Substitutions in a minibinder against a cyanobacterial YbjN domain-containing protein

The target was a YbjN domain-containing protein from Cyanophyceae: MVYSEPLIDRSPEGFPGLMEEPPRYVEVVSAVVSSLKEDAAYENHEQGHTWKFTYGSVEVFVHLSGESPEDTLLVWSPVLSLPVAEPAKLMQKLLEKNWSETLEARFCIWNNQVVLNHHRTLEGLSAGEISRAITLVASLADEYDEQLQAEFPKA

The starting binder had 63 residues: QRPETAEDRILKDAGADLLSELQTMLRTGKGSEKLVEMTAENVGNIAKKSPYAAELIAELAKQ

Backbone model:
Amino acid sequence: MVYSEPLIDRSPEGFPGLMEEPPRYVEVVSAVVSSLKEDAAYENHEQGHTWKFTYGSVEVFVHLSGESPEDTLLVWSPVLSLPVAEPAKLMQKLLEKNWSETLEARFCIWNNQVVLNHHRTLEGLSAGEISRAITLVASLADEYDEQLQAEFPKA
Amino acid sequence: QRPETAEDRILKDAGADLLSELQTMLRTGKGSEKLVEMTAENVGNIAKKSPYAAELIAELAKQ
């Protein structure tokens, strides 16, 4: 035959002994992020993959360092720039909120900013857990950014 | 209806977990108003993106 239409052999879902390769984590994160924000920016760097999107008043970043179980998912969102007028009061408040208000996320300081952060290894990580981590960080950051900025003005 | 893809299966998993988290928060009253709102929005966005995820979400919501 000079050409052929491919005969689509759709191996049945649930056929024992034949399984599709699981998707790579980059595909899983990409699908989850795009479902939340179609216009998310994406870059592939030597240090891994980064997605960025805006939610409400904040930017949310997702970083995937690789595809191995010991690689990491990092979701973060900046909420307040340092320095602030009363840094000791800010730090105490953030630590208290980490105890009671952030679930599997936490306030951190990074690059002279207060950020919301969820950081874990990839082992056992599901698409649902990725989606929840992003939802949690985005919602907490959007909830607290204006409150913290109003309460803690720049130095 | 187009054949199910790997992306559809990813979104089914994400949608099912987010729906479960939403139902737990509504049942227990735990979770901030913003987290509940965004979780519900994200379940809806997933359902819009994949008819396979939408079908699973609808089936699970009946429970």

All the structures and binding effects here were predicted by computation, and none was measured.

Two binder helices covered a mostly helical site. Helix 1 lay against target Pro23, Val28, Ala31, Ala127, Gly128 and Ser131, with salt bridges to target Glu20 and Arg132. Helix 2 met target Leu36, Tyr55 and the helix face from Thr135 to Asp142. Each mutant was built from, and compared with, the best design so far, the incumbent.

(1) The substitution p.Ala14Arg replaced a small helix 1 residue that rested against target Ala127. Predicted affinity fell steeply, and the binder could not be placed reliably. A space suited to a methyl group probably had no room for a long, charged side chain.

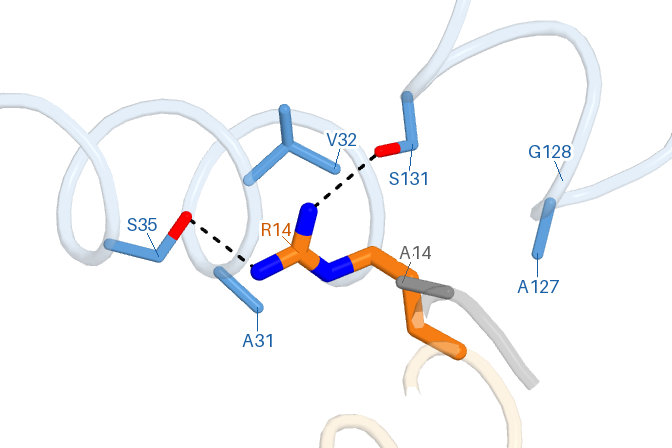
Binder p.Ala14Arg, with the old side chain gray, the new one orange, and target residues including Ala127, Gly128 and Ser131 blue. Dashes in these pictures mark polar contacts in a single prediction; the discussion ignores those that don't recur across predictions.

(2) This mutant paired p.Asp17Thr in helix 1 with p.Met38Ala in helix 2. The aspartate had touched target Gly128, while the methionine lay among target Tyr55, Thr135, Ala138 and Ser139. The pair was predicted to bind far worse. The binder shifted, and both new residues only grazed the target. Losing methionine's nonpolar bulk may have loosened helix 2, although this mutant alone could not separate the two effects.

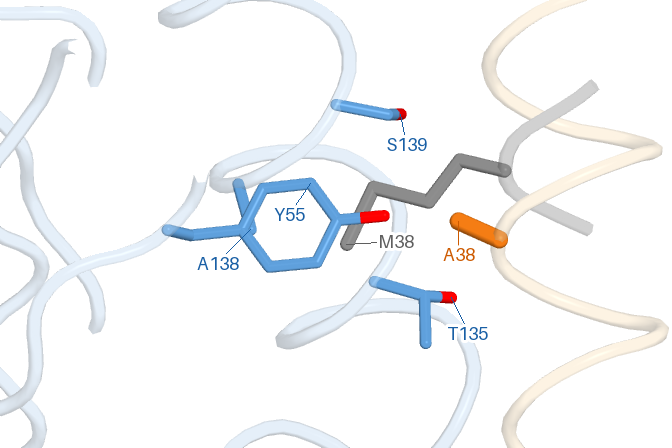
Binder p.Met38Ala beside target Tyr55, Thr135, Ala138 and Ser139.

(3) Further along helix 2, p.Asn45Val changed a residue that just brushed target Ser35 and Leu36. It was computed to be highly unfavorable, leaving no dependable binding geometry. Such light contacts did not explain so large an effect, though valine's poor fit in helices may have contributed.

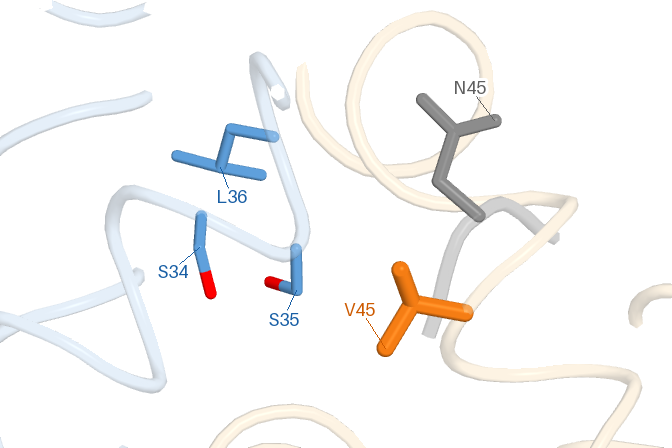
Binder p.Asn45Val, overlaid on the incumbent's pose, near target Ser34, Ser35 and Leu36.

(4) Next came p.Ile10Leu with p.Met38Ile. Binder Ile10 had nestled against target Pro23, Val28 and Ala31, and Met38 against the patch around target Tyr55. The mutant was much less likely to bind, by the model, and its position was uncertain. Both replacements were hydrophobic, suggesting that shape mattered at one or both sites.

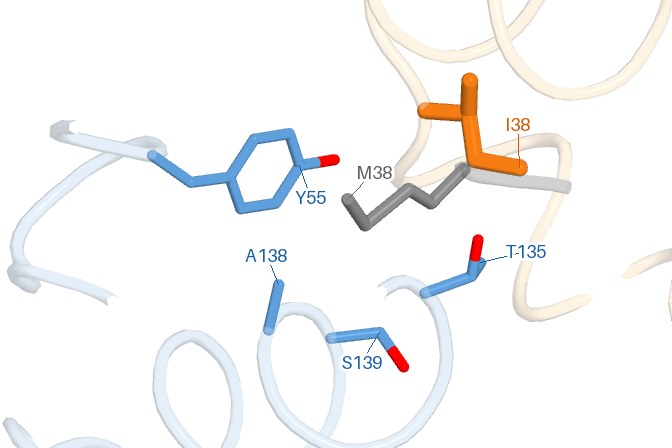
Binder p.Met38Ile, overlaid on the incumbent's pose, with target Tyr55, Thr135, Ala138 and Ser139.

(5) In helix 1, p.Leu18Gln exchanged a leucine lying against target Ser131 and Arg132 for an amide of similar size. Predicted affinity decreased sharply, and no trustworthy complex emerged. Burying a polar group without suitable hydrogen-bond partners was a plausible cost.

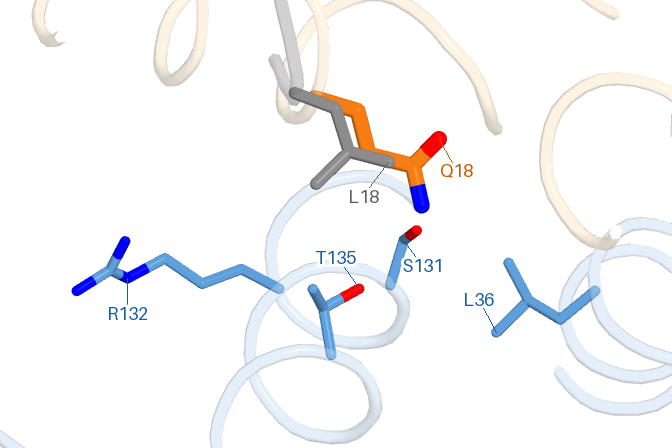
Binder p.Leu18Gln, superimposed on the incumbent's pose, with target Ser131, Arg132 and Thr135.

(6) Together, p.Glu7Leu and p.Leu11Glu moved a negative charge one turn along helix 1. Binder Glu7 had leaned on target Ala31, and Leu11 had skimmed target Ala31 and Ser35. The swap was predicted to bind much worse, with no convincing placement. The relocated carboxylate may have been too shielded from water, but neither substitution was tested alone.

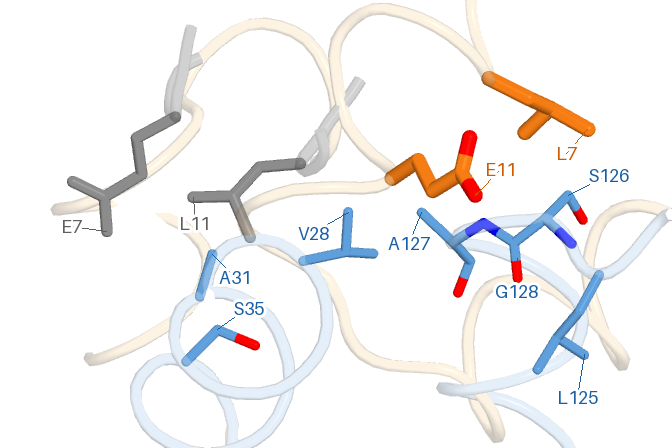
Binder p.Glu7Leu and p.Leu11Glu, overlaid on the incumbent's pose, near target Val28, Ala31, Ser35 and Ala127.

(7) With p.Leu11Ser, the same leucine, in glancing contact with target Ala31 and Ser35, became small and polar. Predicted affinity fell a long way. Ser11 made no lasting target contact, and binder Ala14 parted from target Ala127. The leucine may have helped seat helix 1 more than its own contacts implied.

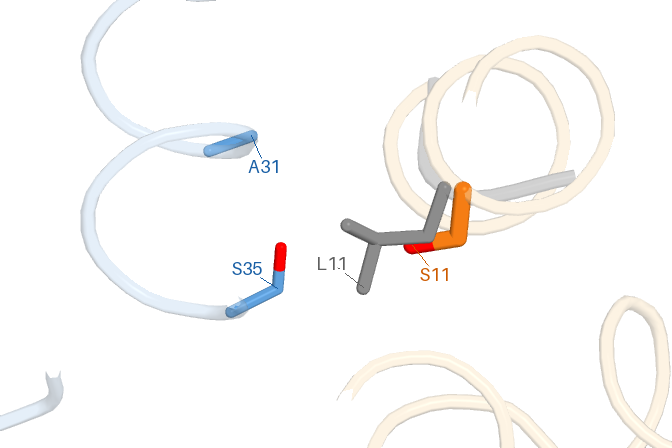
Binder p.Leu11Ser opposite target Ala31 and Ser35.

(8) The substitutions p.Asp13Leu and p.Lys49Val made a charged residue on each helix nonpolar. Asp13 had touched target Ala127, and Lys49 had hydrogen-bonded to target Ser34. The combination was computed to be strongly unfavorable, and the binder's location was unresolved. Losing that bond, or exposing greasy groups at the rim, could have been responsible. The starting design remained the incumbent.

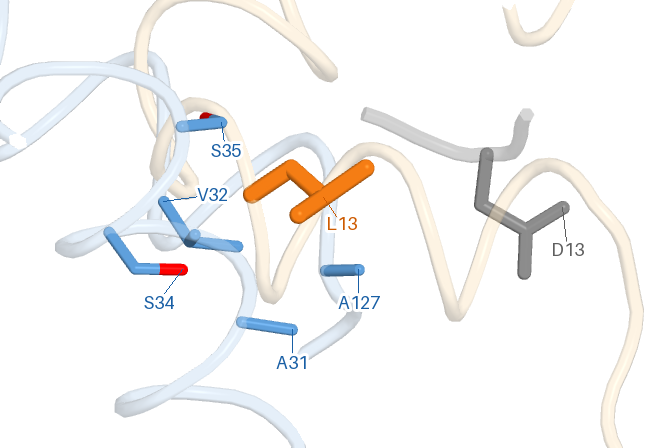
Binder p.Asp13Leu, superimposed on the incumbent's pose, with target residues including Ser34 and Ala127.

(9) On adjacent turns of helix 2, p.Met38Tyr and p.Asn42Phe introduced aromatic rings. Met38 had contacted target Tyr55, Thr135, Ala138 and Ser139, while Asn42 touched target Leu36 and hydrogen-bonded to Thr135. This mutant was predicted to bind better and became the incumbent. Tyr38 lay against target Tyr55, Ala138 and Ser139 and hydrogen-bonded to Asp142, while Phe42 covered target Leu36, Tyr55 and Thr135. Binder Glu41 also gained a hydrogen bond to target Tyr55. Together, the rings probably filled this partly hydrophobic surface more completely.

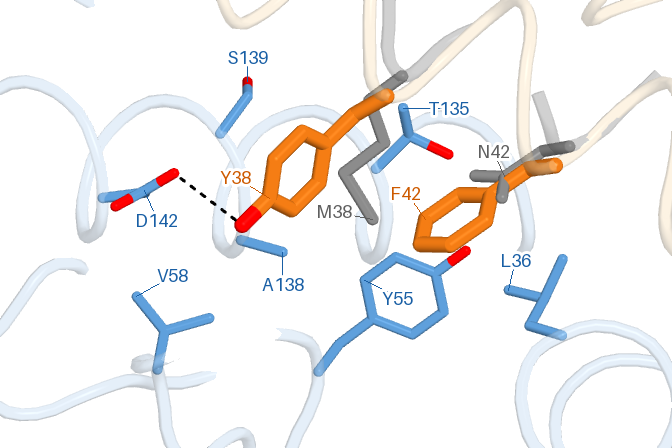
Binder p.Met38Tyr and p.Asn42Phe among target Leu36, Tyr55, Thr135 and Asp142.

(10) On that background, p.Asp17Thr alone altered the helix 1 residue resting on target Gly128. Predicted affinity rose, and the threonine was carried forward with both rings. Thr17 touched the same glycine, so the contacts offered no clear explanation. A neutral side chain may have been cheaper to bury there than a carboxylate.

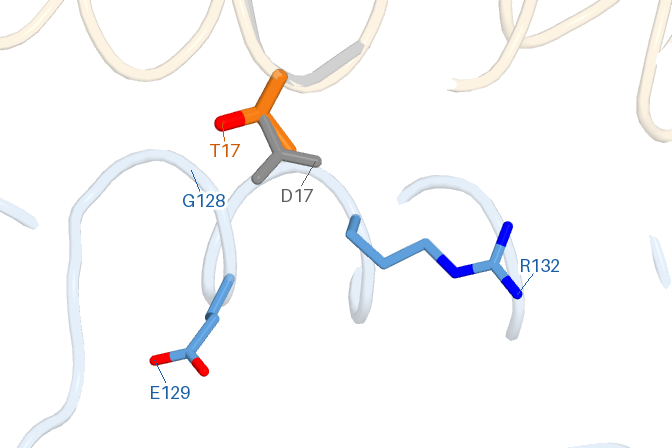
Binder p.Asp17Thr near target Gly128, Glu129 and Arg132.

(11) The substitution p.Leu18Tyr enlarged a residue that, in the incumbent, sat against target Ser131. The mutant was far less likely to bind, by the model. Tyr18 hydrogen-bonded to target Thr135 and the Ser131 backbone, but binder Leu11 lost target Ser35, and binder Leu35 lost target Leu136. The ring seemingly made its bonds at the expense of the surrounding fit.

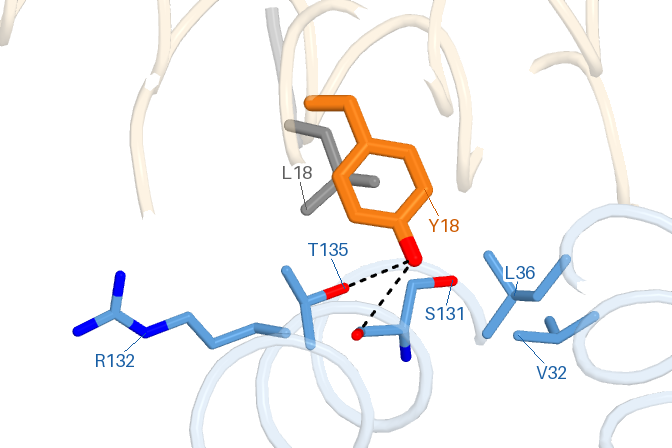
Binder p.Leu18Tyr with target Leu36, Ser131, Arg132 and Thr135.

(12) In helix 2, p.Leu35Ile accompanied p.Thr39Lys. Leu35 had pressed on target Leu136 and Ser139, whereas Thr39 scarcely reached target Thr135. Predicted affinity decreased greatly. Ile35 met target Ser139 and Glu143 but not Leu136, and Lys39 hydrogen-bonded to target Thr135. Altered branching, or a new positive charge near target Arg132, might have disturbed the packing.

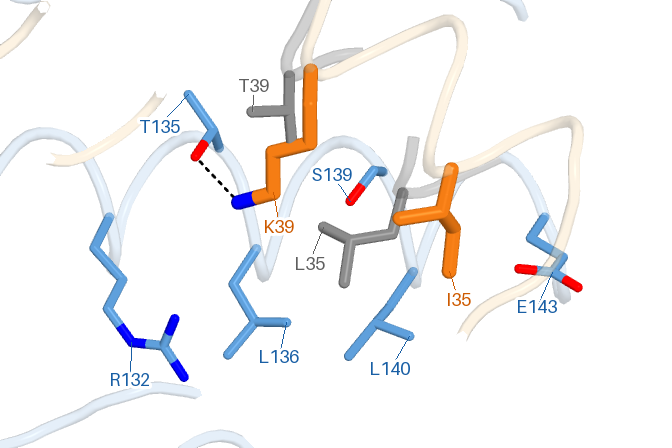
Binder p.Leu35Ile and p.Thr39Lys facing target Arg132, Thr135, Leu136, Ser139 and Glu143.

(13) Then p.Tyr38Asn and p.Phe42His replaced the residues spanning the target surface from Leu36 across Tyr55 to Asp142. The pair was computed to be very unfavorable. Asn38 hydrogen-bonded to target Tyr55 and Ser139, and His42 to target Ser35 and Ser131, while binder Glu41 let go of Tyr55. Polar bonds, which compete with water, apparently could not replace the aromatic packing.

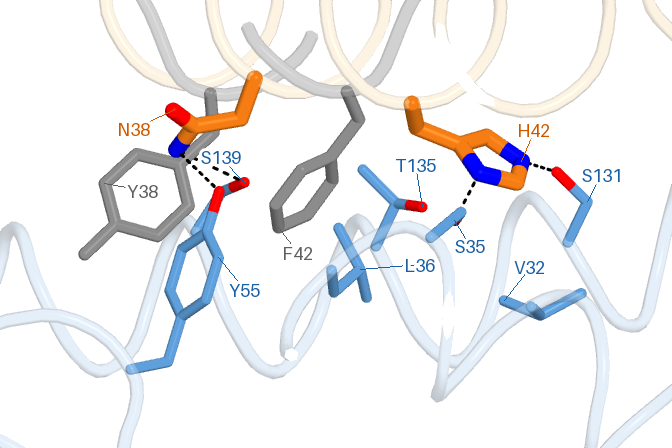
Binder p.Tyr38Asn and p.Phe42His with target Ser35, Tyr55, Ser131 and Ser139.

(14) This mutant combined p.Ile10His, at the patch of target Pro23, Val28 and Ala31, with p.Tyr38Phe, which removed the hydroxyl bonded to target Asp142. It was predicted to bind worse. His10 kept the same neighbors, but the salt bridge from binder Arg9 to target Glu20 disappeared. Phe38 left target Asp142 and reached Leu36 and Thr135. Either a polar ring on a nonpolar patch or the rearrangement at position 38 could have been the cause.

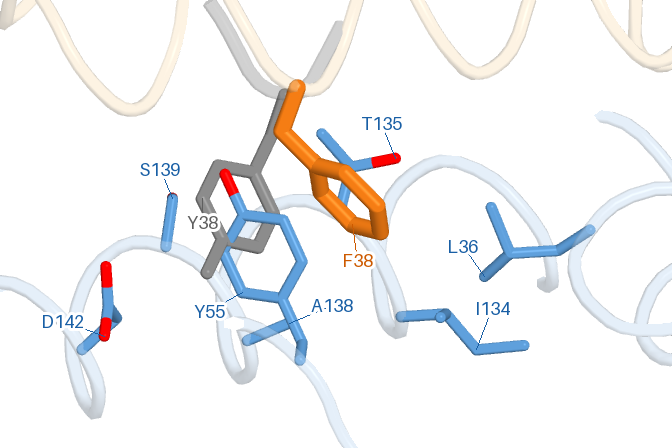
Binder p.Tyr38Phe beside target Leu36, Tyr55, Thr135, Ala138 and Asp142.

(15) With p.Tyr38Ala, a methyl group replaced the side chain contacting target Tyr55, Ala138, Ser139 and Asp142. Predicted affinity was about the same, and the incumbent stayed. Ala38 retained only target Tyr55, so tyrosine's other contacts appeared dispensable. This sequence differed from the second mutant only in having Phe42 instead of asparagine, which pointed to phenylalanine as the more important ring.

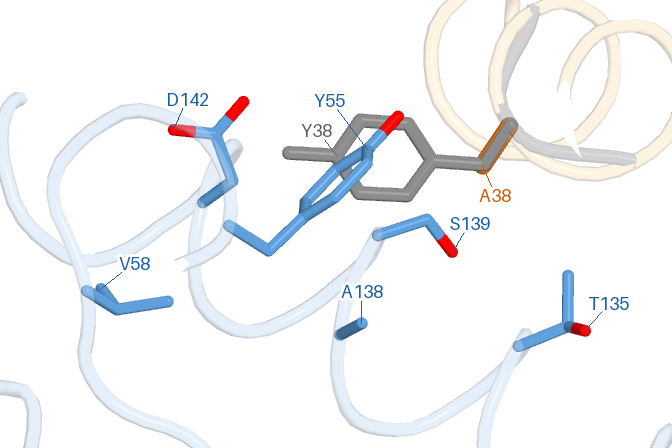
Binder p.Tyr38Ala near target Tyr55, Ala138, Ser139 and Asp142.

(16) Back in helix 1, p.Leu18Ser shortened the side chain adjoining target Ser131. Predicted affinity fell drastically, and no reliable arrangement was found. Taken with glutamine and tyrosine, serine suggested that this position needed both leucine's size and its nonpolar character.

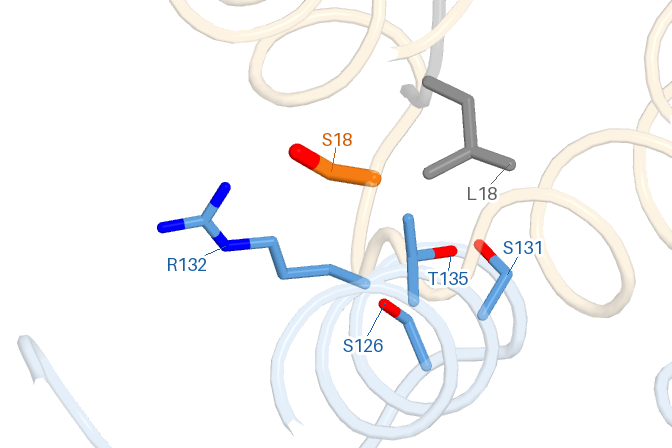
Binder p.Leu18Ser, overlaid on the incumbent's pose, with target Ser131, Arg132 and Thr135.

(17) The pair p.Asp13Glu and p.Leu35Arg lengthened the acid touching target Ala127 and put a charge where leucine had met target Leu136 and Ser139. It was computed to be roughly neutral and was not kept. Glu13 still touched Ala127, while Arg35 gave up leucine's contacts and approached the likewise positive target Arg132. The contacts did not explain why this was tolerated.

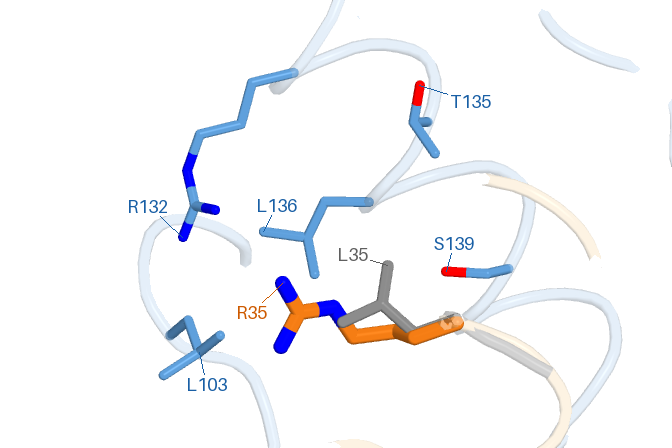
Binder p.Leu35Arg near target Arg132, Leu136 and Ser139.

The best design overall was mutant 10, carrying p.Asp17Thr, p.Met38Tyr and p.Asn42Phe. It had a confidently modelled interface and was predicted to bind far better than the start: QRPETAEDRILKDAGATLLSELQTMLRTGKGSEKLVEYTAEFVGNIAKKSPYAAELIAELAKQ

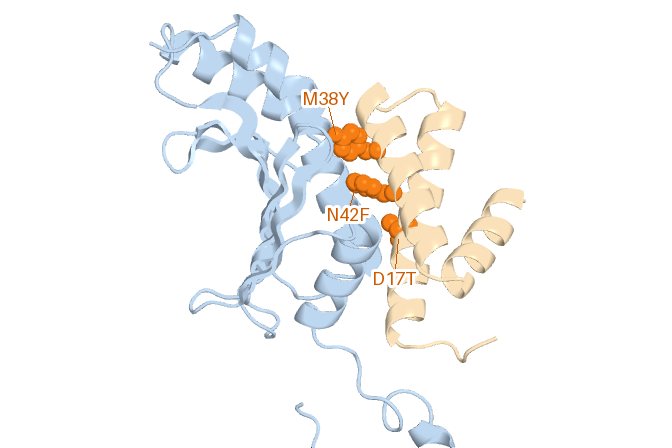
The whole final complex, with the target pale blue, the binder pale orange, and the side chains from p.Asp17Thr, p.Met38Tyr and p.Asn42Phe as orange spheres.

So what did this target want from a binder? The predictions favored well-fitted nonpolar packing from both helices, most clearly Phe42 against target Leu36, Tyr55 and Thr135, and Leu18 against target Ser131. On helix 1 they also preferred a small alanine at 14, leucine at 11, and threonine over aspartate at 17. Ile10 covered the patch around target Val28, though it was never varied alone. With Phe42 present, binder position 38 accepted tyrosine or alanine. Around this core, the best design kept Asn45 bonded to the backbone of target Leu36, and salt bridges from binder Arg9, Glu21 and Lys34 to target Glu20, Arg132 and Asp142, respectively.

The predictions disfavored a long, charged residue at binder position 14, polar residues at 11, polar or oversized ones at 18, and valine at 45. They also weighed against trading fitted packing for hydrogen bonds, since mutants that gained such bonds at 18, or at 38 and 42 together, were predicted to bind much worse.